The starting design was a 77-residue, three-helix minibinder modelled against a WXG100 family type VII secretion target protein from Brachybacterium endophyticum.

Starting design: MSEEEEREREVLIRIKEKYDRLIDKLEEVVELLEELAEIEEEAGAEEVKEIIEKVIEIVESIPEPEKLDEALDELEN

Target: MDVEQVQQIAKQLSDAAEDITTIEKDLTSGLRDVDWEGPDADDFRGTWESDVVPALQQIMKAVEALGSSAAKNASEQAAVSSH

The predicted pose of the binder on its target:
């Protein structure tokens, strides 16, 4: 295992998660503010709030857990390699 | 087209642009996770692989913007 490669991926995932959080908040606010009405609008807003937002939150939690797990594995790999 | 309708369309277009950016970021996440899974498979970290596979499944469940594209096309015509 390449410790630096794993740490770089973890940073890129963290950066992407931050970008996703920002986009999610902007979209949630924008969908609430837009005067877009009708069955298509209701369906999209419903899917966004009921399905997409919770999925994004699950993704961000899992990415955070992966970052912690990847850091732990890299630390264990470095210790073994030093032997 | 009234100023209110023009403004409403501009907001919807920006919403669609941000949704497209979201999809691009999710694809980036999937690519990074696939790289991590390959590295972790070599290390035998089975627990990390299970988490990665679950995240990829969740990302793939997020709908593509086709419904938003169709809504915008209908508004433009």

Binder helix 1 ran along a largely hydrophobic stripe of the target, from Trp36 at one end to Met1 at the other. Helix 2 lay against target Ala55, Ile59 and Leu66, and helix 3 sat beside target Trp36 and Phe44. All structures and outcomes here reflect a computational prediction of the interface, not a laboratory measurement. Each mutant was made from and compared with the best design so far, called the parent, and its substitutions were kept only if it scored higher.

## Mutant 1: L32F, I58L

L32F with I58L left computed binding about unchanged. Phe32 kept target Gln12 and Leu13 but lost Ile9, while Leu58 kept target Gln58 and Ile59 but lost Ala55. Both sites appeared to tolerate a different hydrophobic shape.

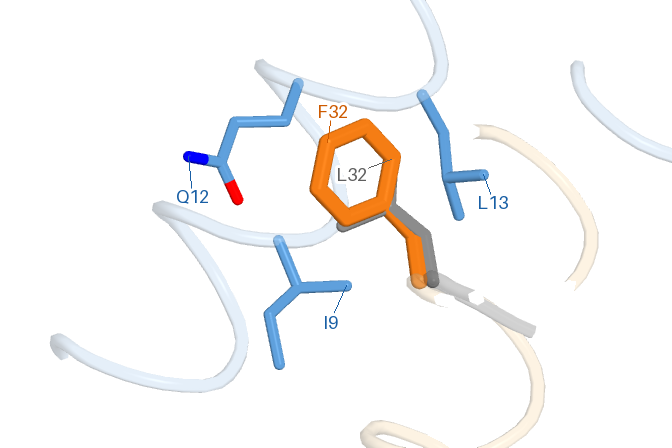
L32F is shown with the old side chain in gray, the new one in orange, and target Ile9, Gln12 and Leu13 in blue. Only one of the repeated predictions is pictured each time, with dashes for its possible hydrogen bonds; a bond that most other predictions lack is treated as absent in the text.

## Mutant 2: I15G

With I15G, predicted binding was weaker. Ile15 had covered target Leu27, Gly30, Leu31 and Val34, whereas glycine only grazed Leu27. Target Gly30 probably leaves a hollow in the helix surface that a binder side chain needs to fill.

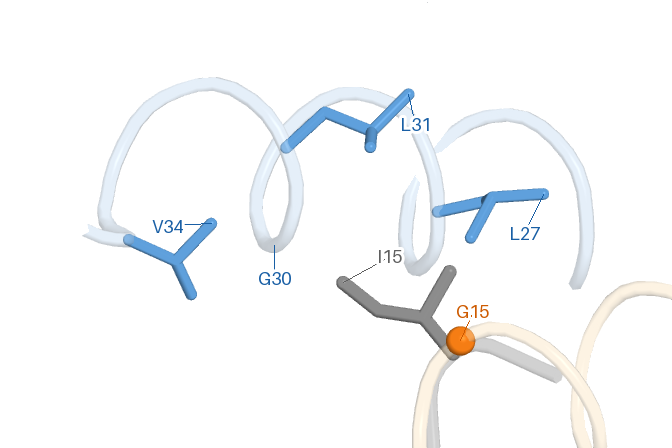
I15G is shown with target Leu27, Gly30, Leu31 and Val34.

## Mutant 3: L22F, L33Y, L36F, I52V

The combination of L22F, L33Y, L36F and I52V scored far below the parent. Each ring reached more of the target: Phe22 added Leu27 and Val52, Tyr33 added Val63 and Leu66, and Phe36 added Ile9 and Leu66. However, the shorter binder Val52 lost target Leu66, and binder Leu26 and Leu32 each lost some packing. The rings may have crowded a closely fitted interface, though no substitution was tested alone.

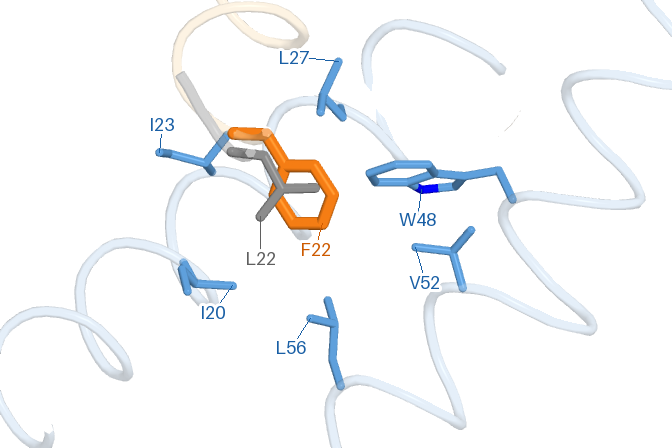
L22F is shown with target Ile20, Ile23, Leu27, Trp48, Val52 and Leu56.

## Mutant 4: E8N, L26M, A71M

E8N, L26M and A71M together scored about level with the parent. Asn8 replaced a negative charge near target Asp35 with a hydrogen bond to that residue's backbone. Met26 reached target Ile20 as well as Leu56, and Met71 stayed on target Trp36. These contacts do not explain the lack of a gain.

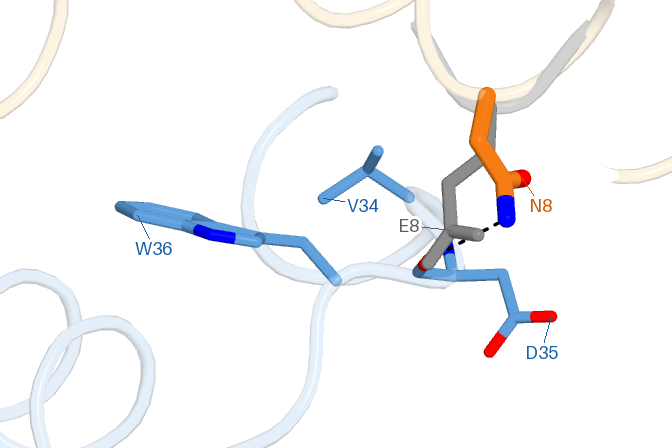
E8N is shown with target Val34, Asp35 and Trp36.

## Mutant 5: L33R, L36Q, A71K

Computed binding went down with L33R, L36Q and A71K. Arg33 traded target Leu13 for Leu66, Gln36 traded target Val6 for Ile9, and Lys71 remained against target Trp36. Binder Ile51 also lost target Leu66. Polar groups pay to shed water, and these nonpolar surfaces probably offered little in return.

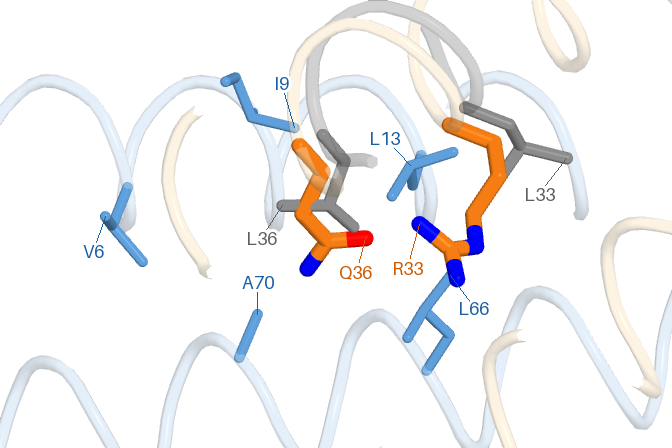
L36Q and L33R are shown with target Val6, Ile9, Leu13, Leu66 and Ala70.

## Mutant 6: S61F

S61F made no appreciable difference to predicted binding. Ser61, in helix 2, had no consistent partner, and even phenylalanine only brushed target Thr47 and Val52. The position seemed too peripheral for added bulk to help.

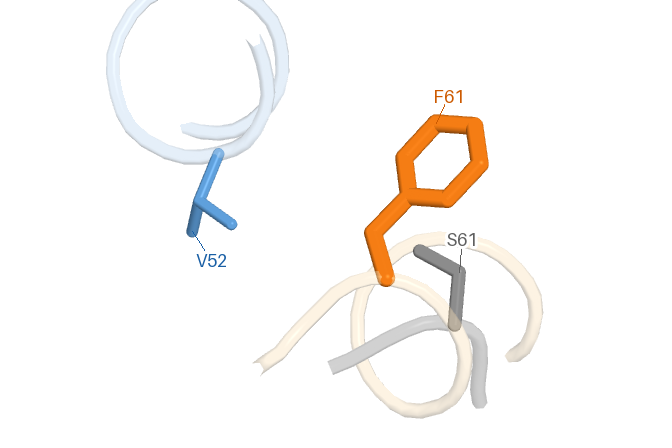
S61F is shown near target Val52, with the old binder superimposed on the new pose.

## Mutant 7: L22H, I58Y, V59Y, A71W

The mutant carrying L22H, I58Y, V59Y and A71W was comparable to the parent by the score. His22 gave up target Ile20 and Trp48 while gaining Leu27. Tyr58 shifted toward target Val52 and Leu56, and Tyr59 lost the contact valine had made with target Ile59. Trp71 spread beyond target Trp36 to Asp40 and Phe44, so gains and losses may have cancelled.

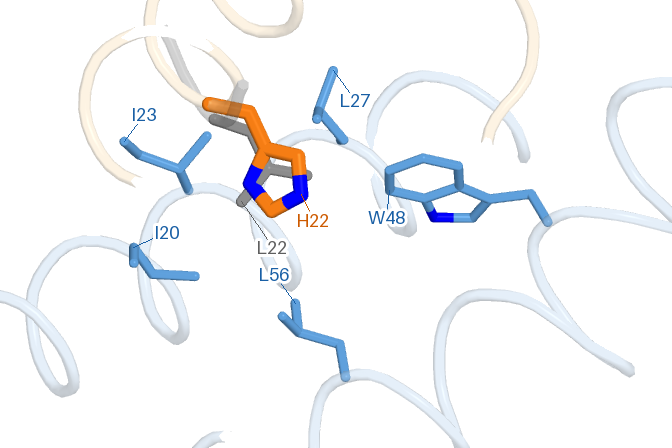
L22H is shown with target Ile20, Ile23, Leu27, Trp48 and Leu56.

## Mutant 8: L12M, K25R, V55P

After L12M, K25R and V55P, computed binding held steady. Met12 preserved the packing against target Val34 and Trp36. Arg25 stayed beside target Asp19 and Ile20 but lacked lysine's salt bridge to Asp19. Pro55 met target Ala62 instead of Ile59, with no net penalty despite proline's tendency to disturb helices.

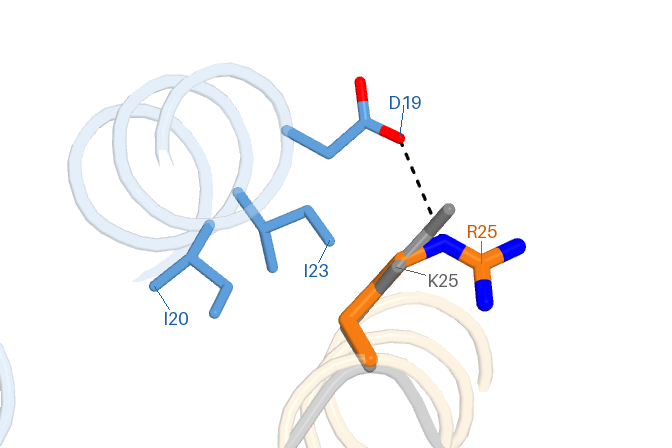
K25R is shown with target Asp19, Ile20 and Ile23.

## Mutant 9: E8R, K25M, E35W, E40A

E8R, K25M, E35W and E40A gave much the same score as the parent. Arg8 removed the like-charge pairing with target Asp35 and reached Trp36, while Met25 exchanged the salt bridge to target Asp19 for contact with Ala16. Trp35 added target Gln5, and Ala40 had no stable partner. Again the salt bridge appeared dispensable.

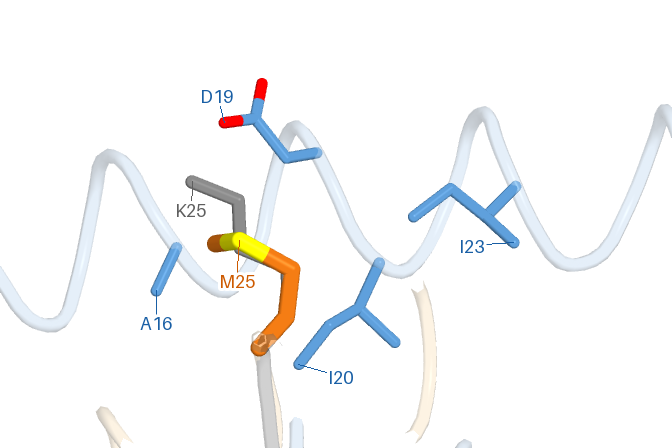
K25M is shown with target Ala16, Asp19, Ile20 and Ile23.

## Mutant 10: K18R, L68M

Predicted binding was essentially unaltered by K18R and L68M. Arg18 kept target Leu27 but lost the salt bridge to Asp26, and Met68 kept target Phe44 but lost Trp36. This ion pair, too, seemed to contribute little.

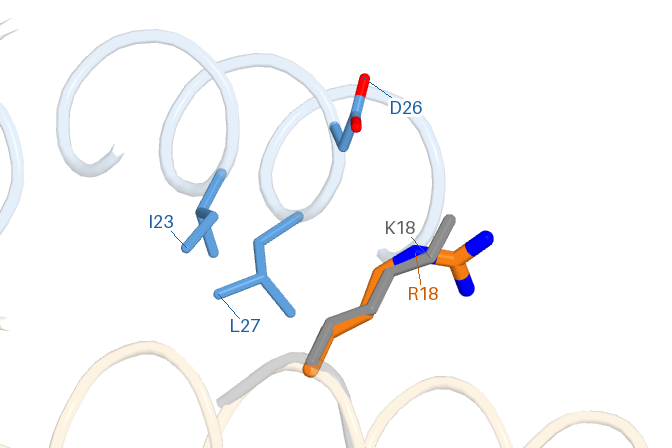
K18R is shown with target Ile23, Asp26 and Leu27.

## Mutant 11: I15V, E40T, L68M

I15V, E40T and L68M roughly matched the parent's score. Val15 still covered target Gly30 and Leu31, though not Leu27 or Val34, and binder Leu22 picked up target Leu27. Thr40 skimmed target Val6, and Met68 met target Trp36 and Phe44. Unlike glycine, valine apparently filled enough of the site at position 15.

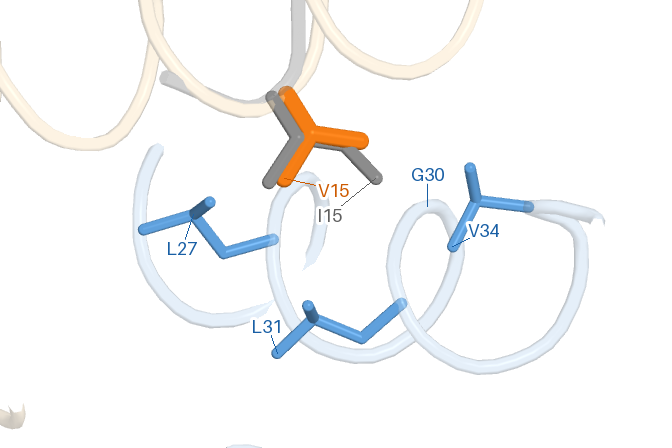
I15V is shown with target Leu27, Gly30, Leu31 and Val34.

## Mutant 12: V11A

V11A scored above the parent and was carried forward. Alanine touched target Val34 just as valine had. Elsewhere, binder Glu8 stopped packing against target Asp35, binder Glu35 hydrogen-bonded to target Gln5, and binder Pro65 and Lys67 reached target Phe44. The smaller, helix-favoring residue may have let the binder settle differently, since its own contact does not explain the gain.

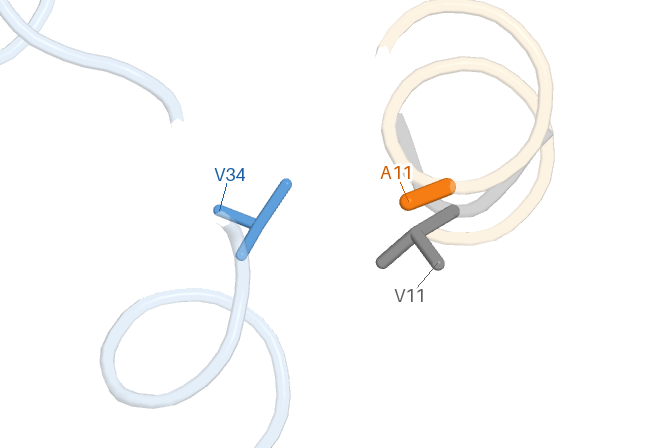
V11A is shown with target Val34.

## Mutant 13: I15L, E35A

Adding I15L and E35A to the new parent left the score about where it was. Leu15 reproduced isoleucine's contacts with target Leu27, Gly30, Leu31 and Val34. Ala35 lost the hydrogen bond to target Gln5 and most contact with Ile9, suggesting that this bond was not essential to the preceding gain.

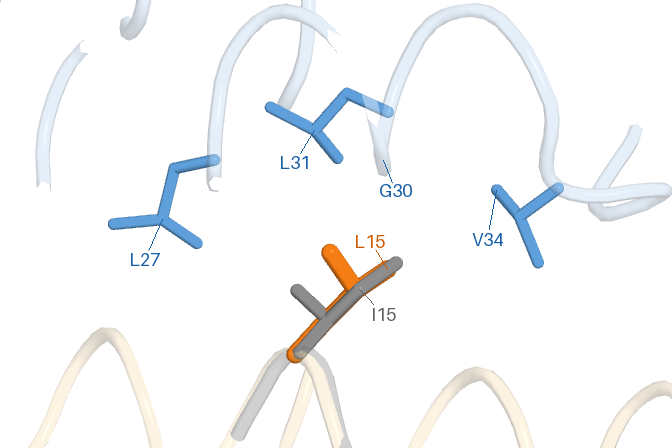
I15L is shown with target Leu27, Gly30, Leu31 and Val34.

## Mutant 14: K18L, E40F

With K18L and E40F, computed binding went up, and both were retained. Lys18 had lain against target Asp26 and Leu27, with no salt bridge in this parent; leucine kept both and added Ile23. In the binder loop, Glu40 had scarcely reached target Val6, whereas Phe40 rested on target Met1, Ala70 and Asn73. Either substitution, or both, may have helped by burying more nonpolar surface.

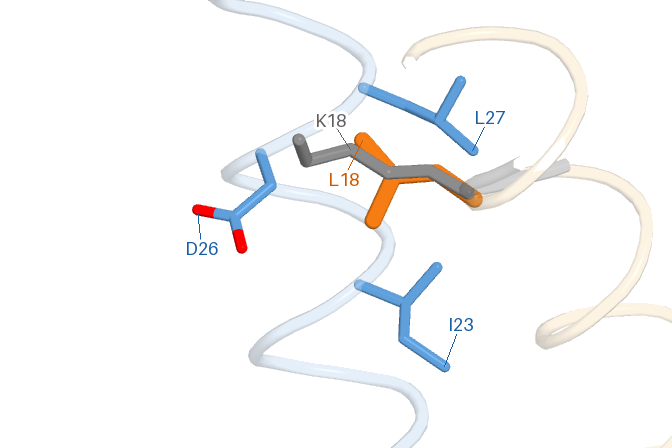
K18L is shown with target Ile23, Asp26 and Leu27.

## Mutant 15: L12I, L33Y

L12I with L33Y was far inferior by the score. Ile12 kept target Val34 but lost Trp36. Tyr33 kept target Leu13, added Leu66 and hydrogen-bonded to the Ala62 backbone. Meanwhile, binder Ile52 lost target Leu66, and binder Val55 and Val59 lost target Ile59. The tyrosine may have wedged helix 2 away, which would fit mutant 3, although L12I could also have contributed.

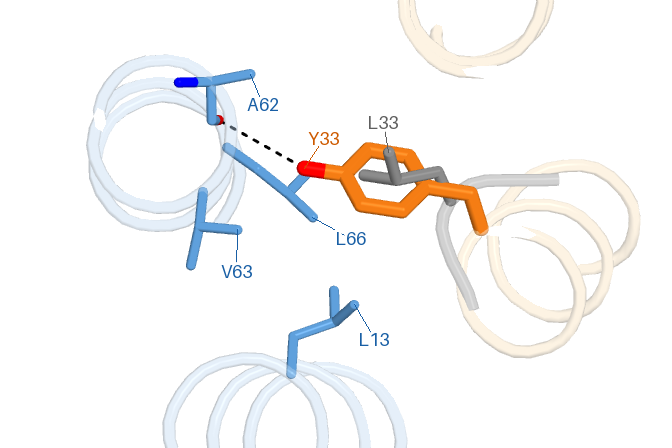
L33Y is shown with target Leu13, Ala62, Val63 and Leu66.

## Mutant 16: E35Q, I39Q, V55T, K67E

E35Q, I39Q, V55T and K67E produced stronger predicted binding, and this mutant became the parent. Where Ile39 had only packed against target Met1, Gln5 and Val6, Gln39 hydrogen-bonded to target Gln5 and the Asp2 backbone while retaining Val6. Thr55 added target Ala62, and Gln35 remained marginal. Glu67 gained target Trp36, but forfeited a salt bridge to Asp40 and sat near the like charge of Asp43. The new hydrogen bonds plausibly helped, but their effect was not isolated.

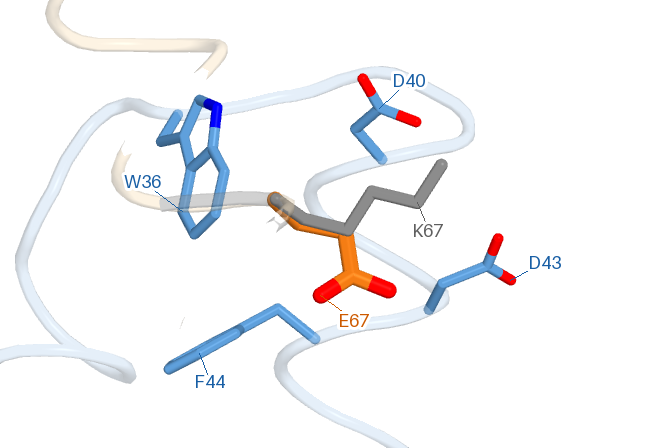
K67E is shown with target Trp36, Asp40, Asp43 and Phe44.

## Mutant 17: I15L

On its own, I15L scored on a par with the parent. Leucine again spanned target Leu27, Gly30, Leu31 and Val34. Taken with the glycine and valine variants, this suggested a need for aliphatic bulk rather than a particular branching pattern.

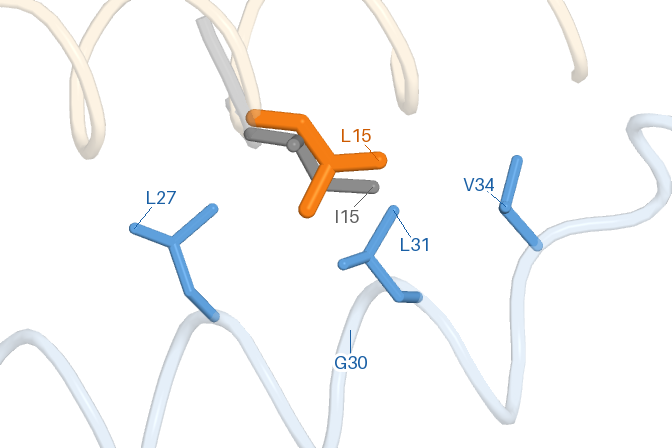
I15L is shown with target Leu27, Gly30, Leu31 and Val34.

## Mutant 18: E8L, I13Q, V48I

The set E8L, I13Q and V48I was superior by the score and was kept. Glu8 had lain against target Asp35, whereas Leu8 met target Trp36. Ile48 settled on target Ser69, which valine had only grazed, and position 13 had no lasting target contact before or after. Removing the charge at position 8 had brought no net gain in mutants 4 and 9, so any benefit there may have come from leucine's hydrophobicity.

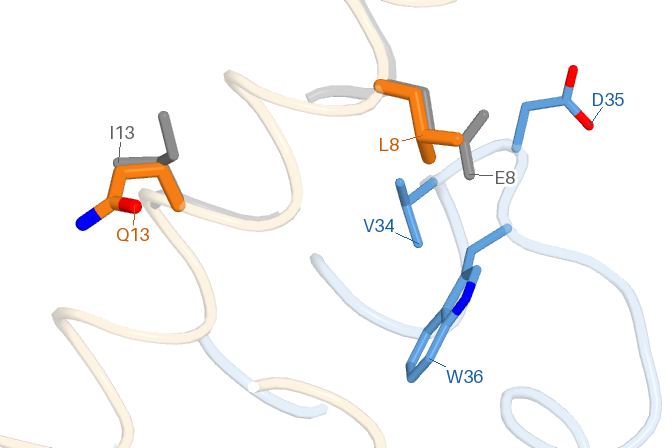
E8L and I13Q are shown with target Val34, Asp35 and Trp36.

## Mutant 19: E31S, E67P

E31S and E67P made predicted binding much weaker. Binder position 31 stayed clear of the target, while Pro67 kept target Trp36 and Asp40 but lost Phe44. Binder Tyr19, Ile48 and Ile52 also lost target Trp48, Ser69 and Leu66, respectively. Proline may have distorted helix 3, outweighing the relief of repulsion from target Asp43, although serine could also have destabilized helix 1.

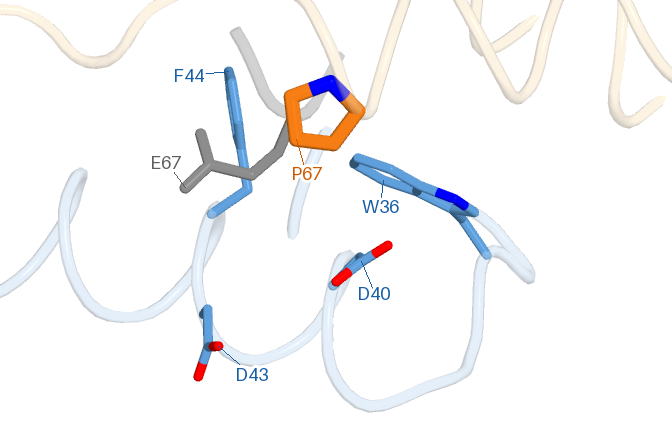
E67P is shown with target Trp36, Asp40, Asp43 and Phe44.

## Final design

Mutant 18 was the best design, carrying E8L, V11A, I13Q, K18L, E35Q, I39Q, E40F, V48I, V55T and K67E. It scored far above the starting design, and its interface was predicted with confidence.

Final sequence: MSEEEERLREALQRIKELYDRLIDKLEEVVELLEQLAEQFEEAGAEEIKEIIEKTIEIVESIPEPEELDEALDELEN

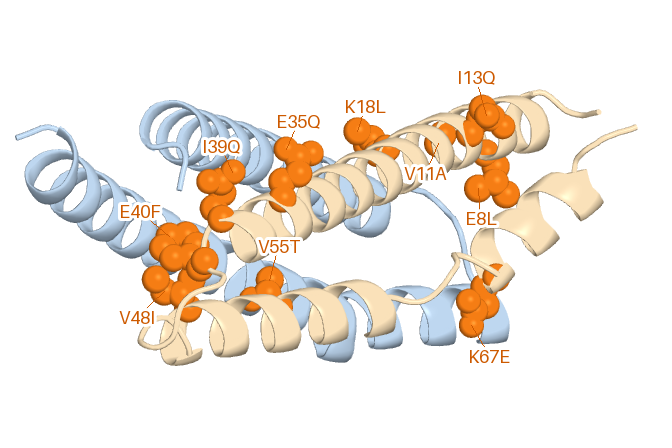
The final complex is shown with the target in pale blue, the binder in pale orange, and side chains that differ from the start as orange spheres.

## What the predictions favored

The predictions favored a mostly aliphatic face on binder helix 1. Position 15 needed a side chain such as isoleucine, leucine or valine over target Gly30 and Leu31. Binder Tyr19 met target Phe44 and Trp48, and leucines 22, 26, 32, 33 and 36 continued the stripe. On helix 2, Ile51 and Ile52 covered target Leu66, while Thr55, Ile58 and Val59 surrounded target Ile59.

Alanine at position 11, against target Val34, was the only gain traced to a single substitution. The others came in groups, which included leucine at 8 against target Trp36, leucine at 18 against target Ile23, phenylalanine at 40 against target Met1 and Ala70, and a hydrogen-bonding glutamine at 39. Salt bridges from binder positions 18, 25 and 67 appeared expendable.

The predictions disfavored glycine at 15, along with combinations containing tyrosine or arginine at 33, phenylalanine or glutamine at 36, or proline at 67. Extra contacts from a larger side chain were a poor guide when neighboring residues lost theirs: every large drop in computed binding coincided with binder position 52 losing target Leu66.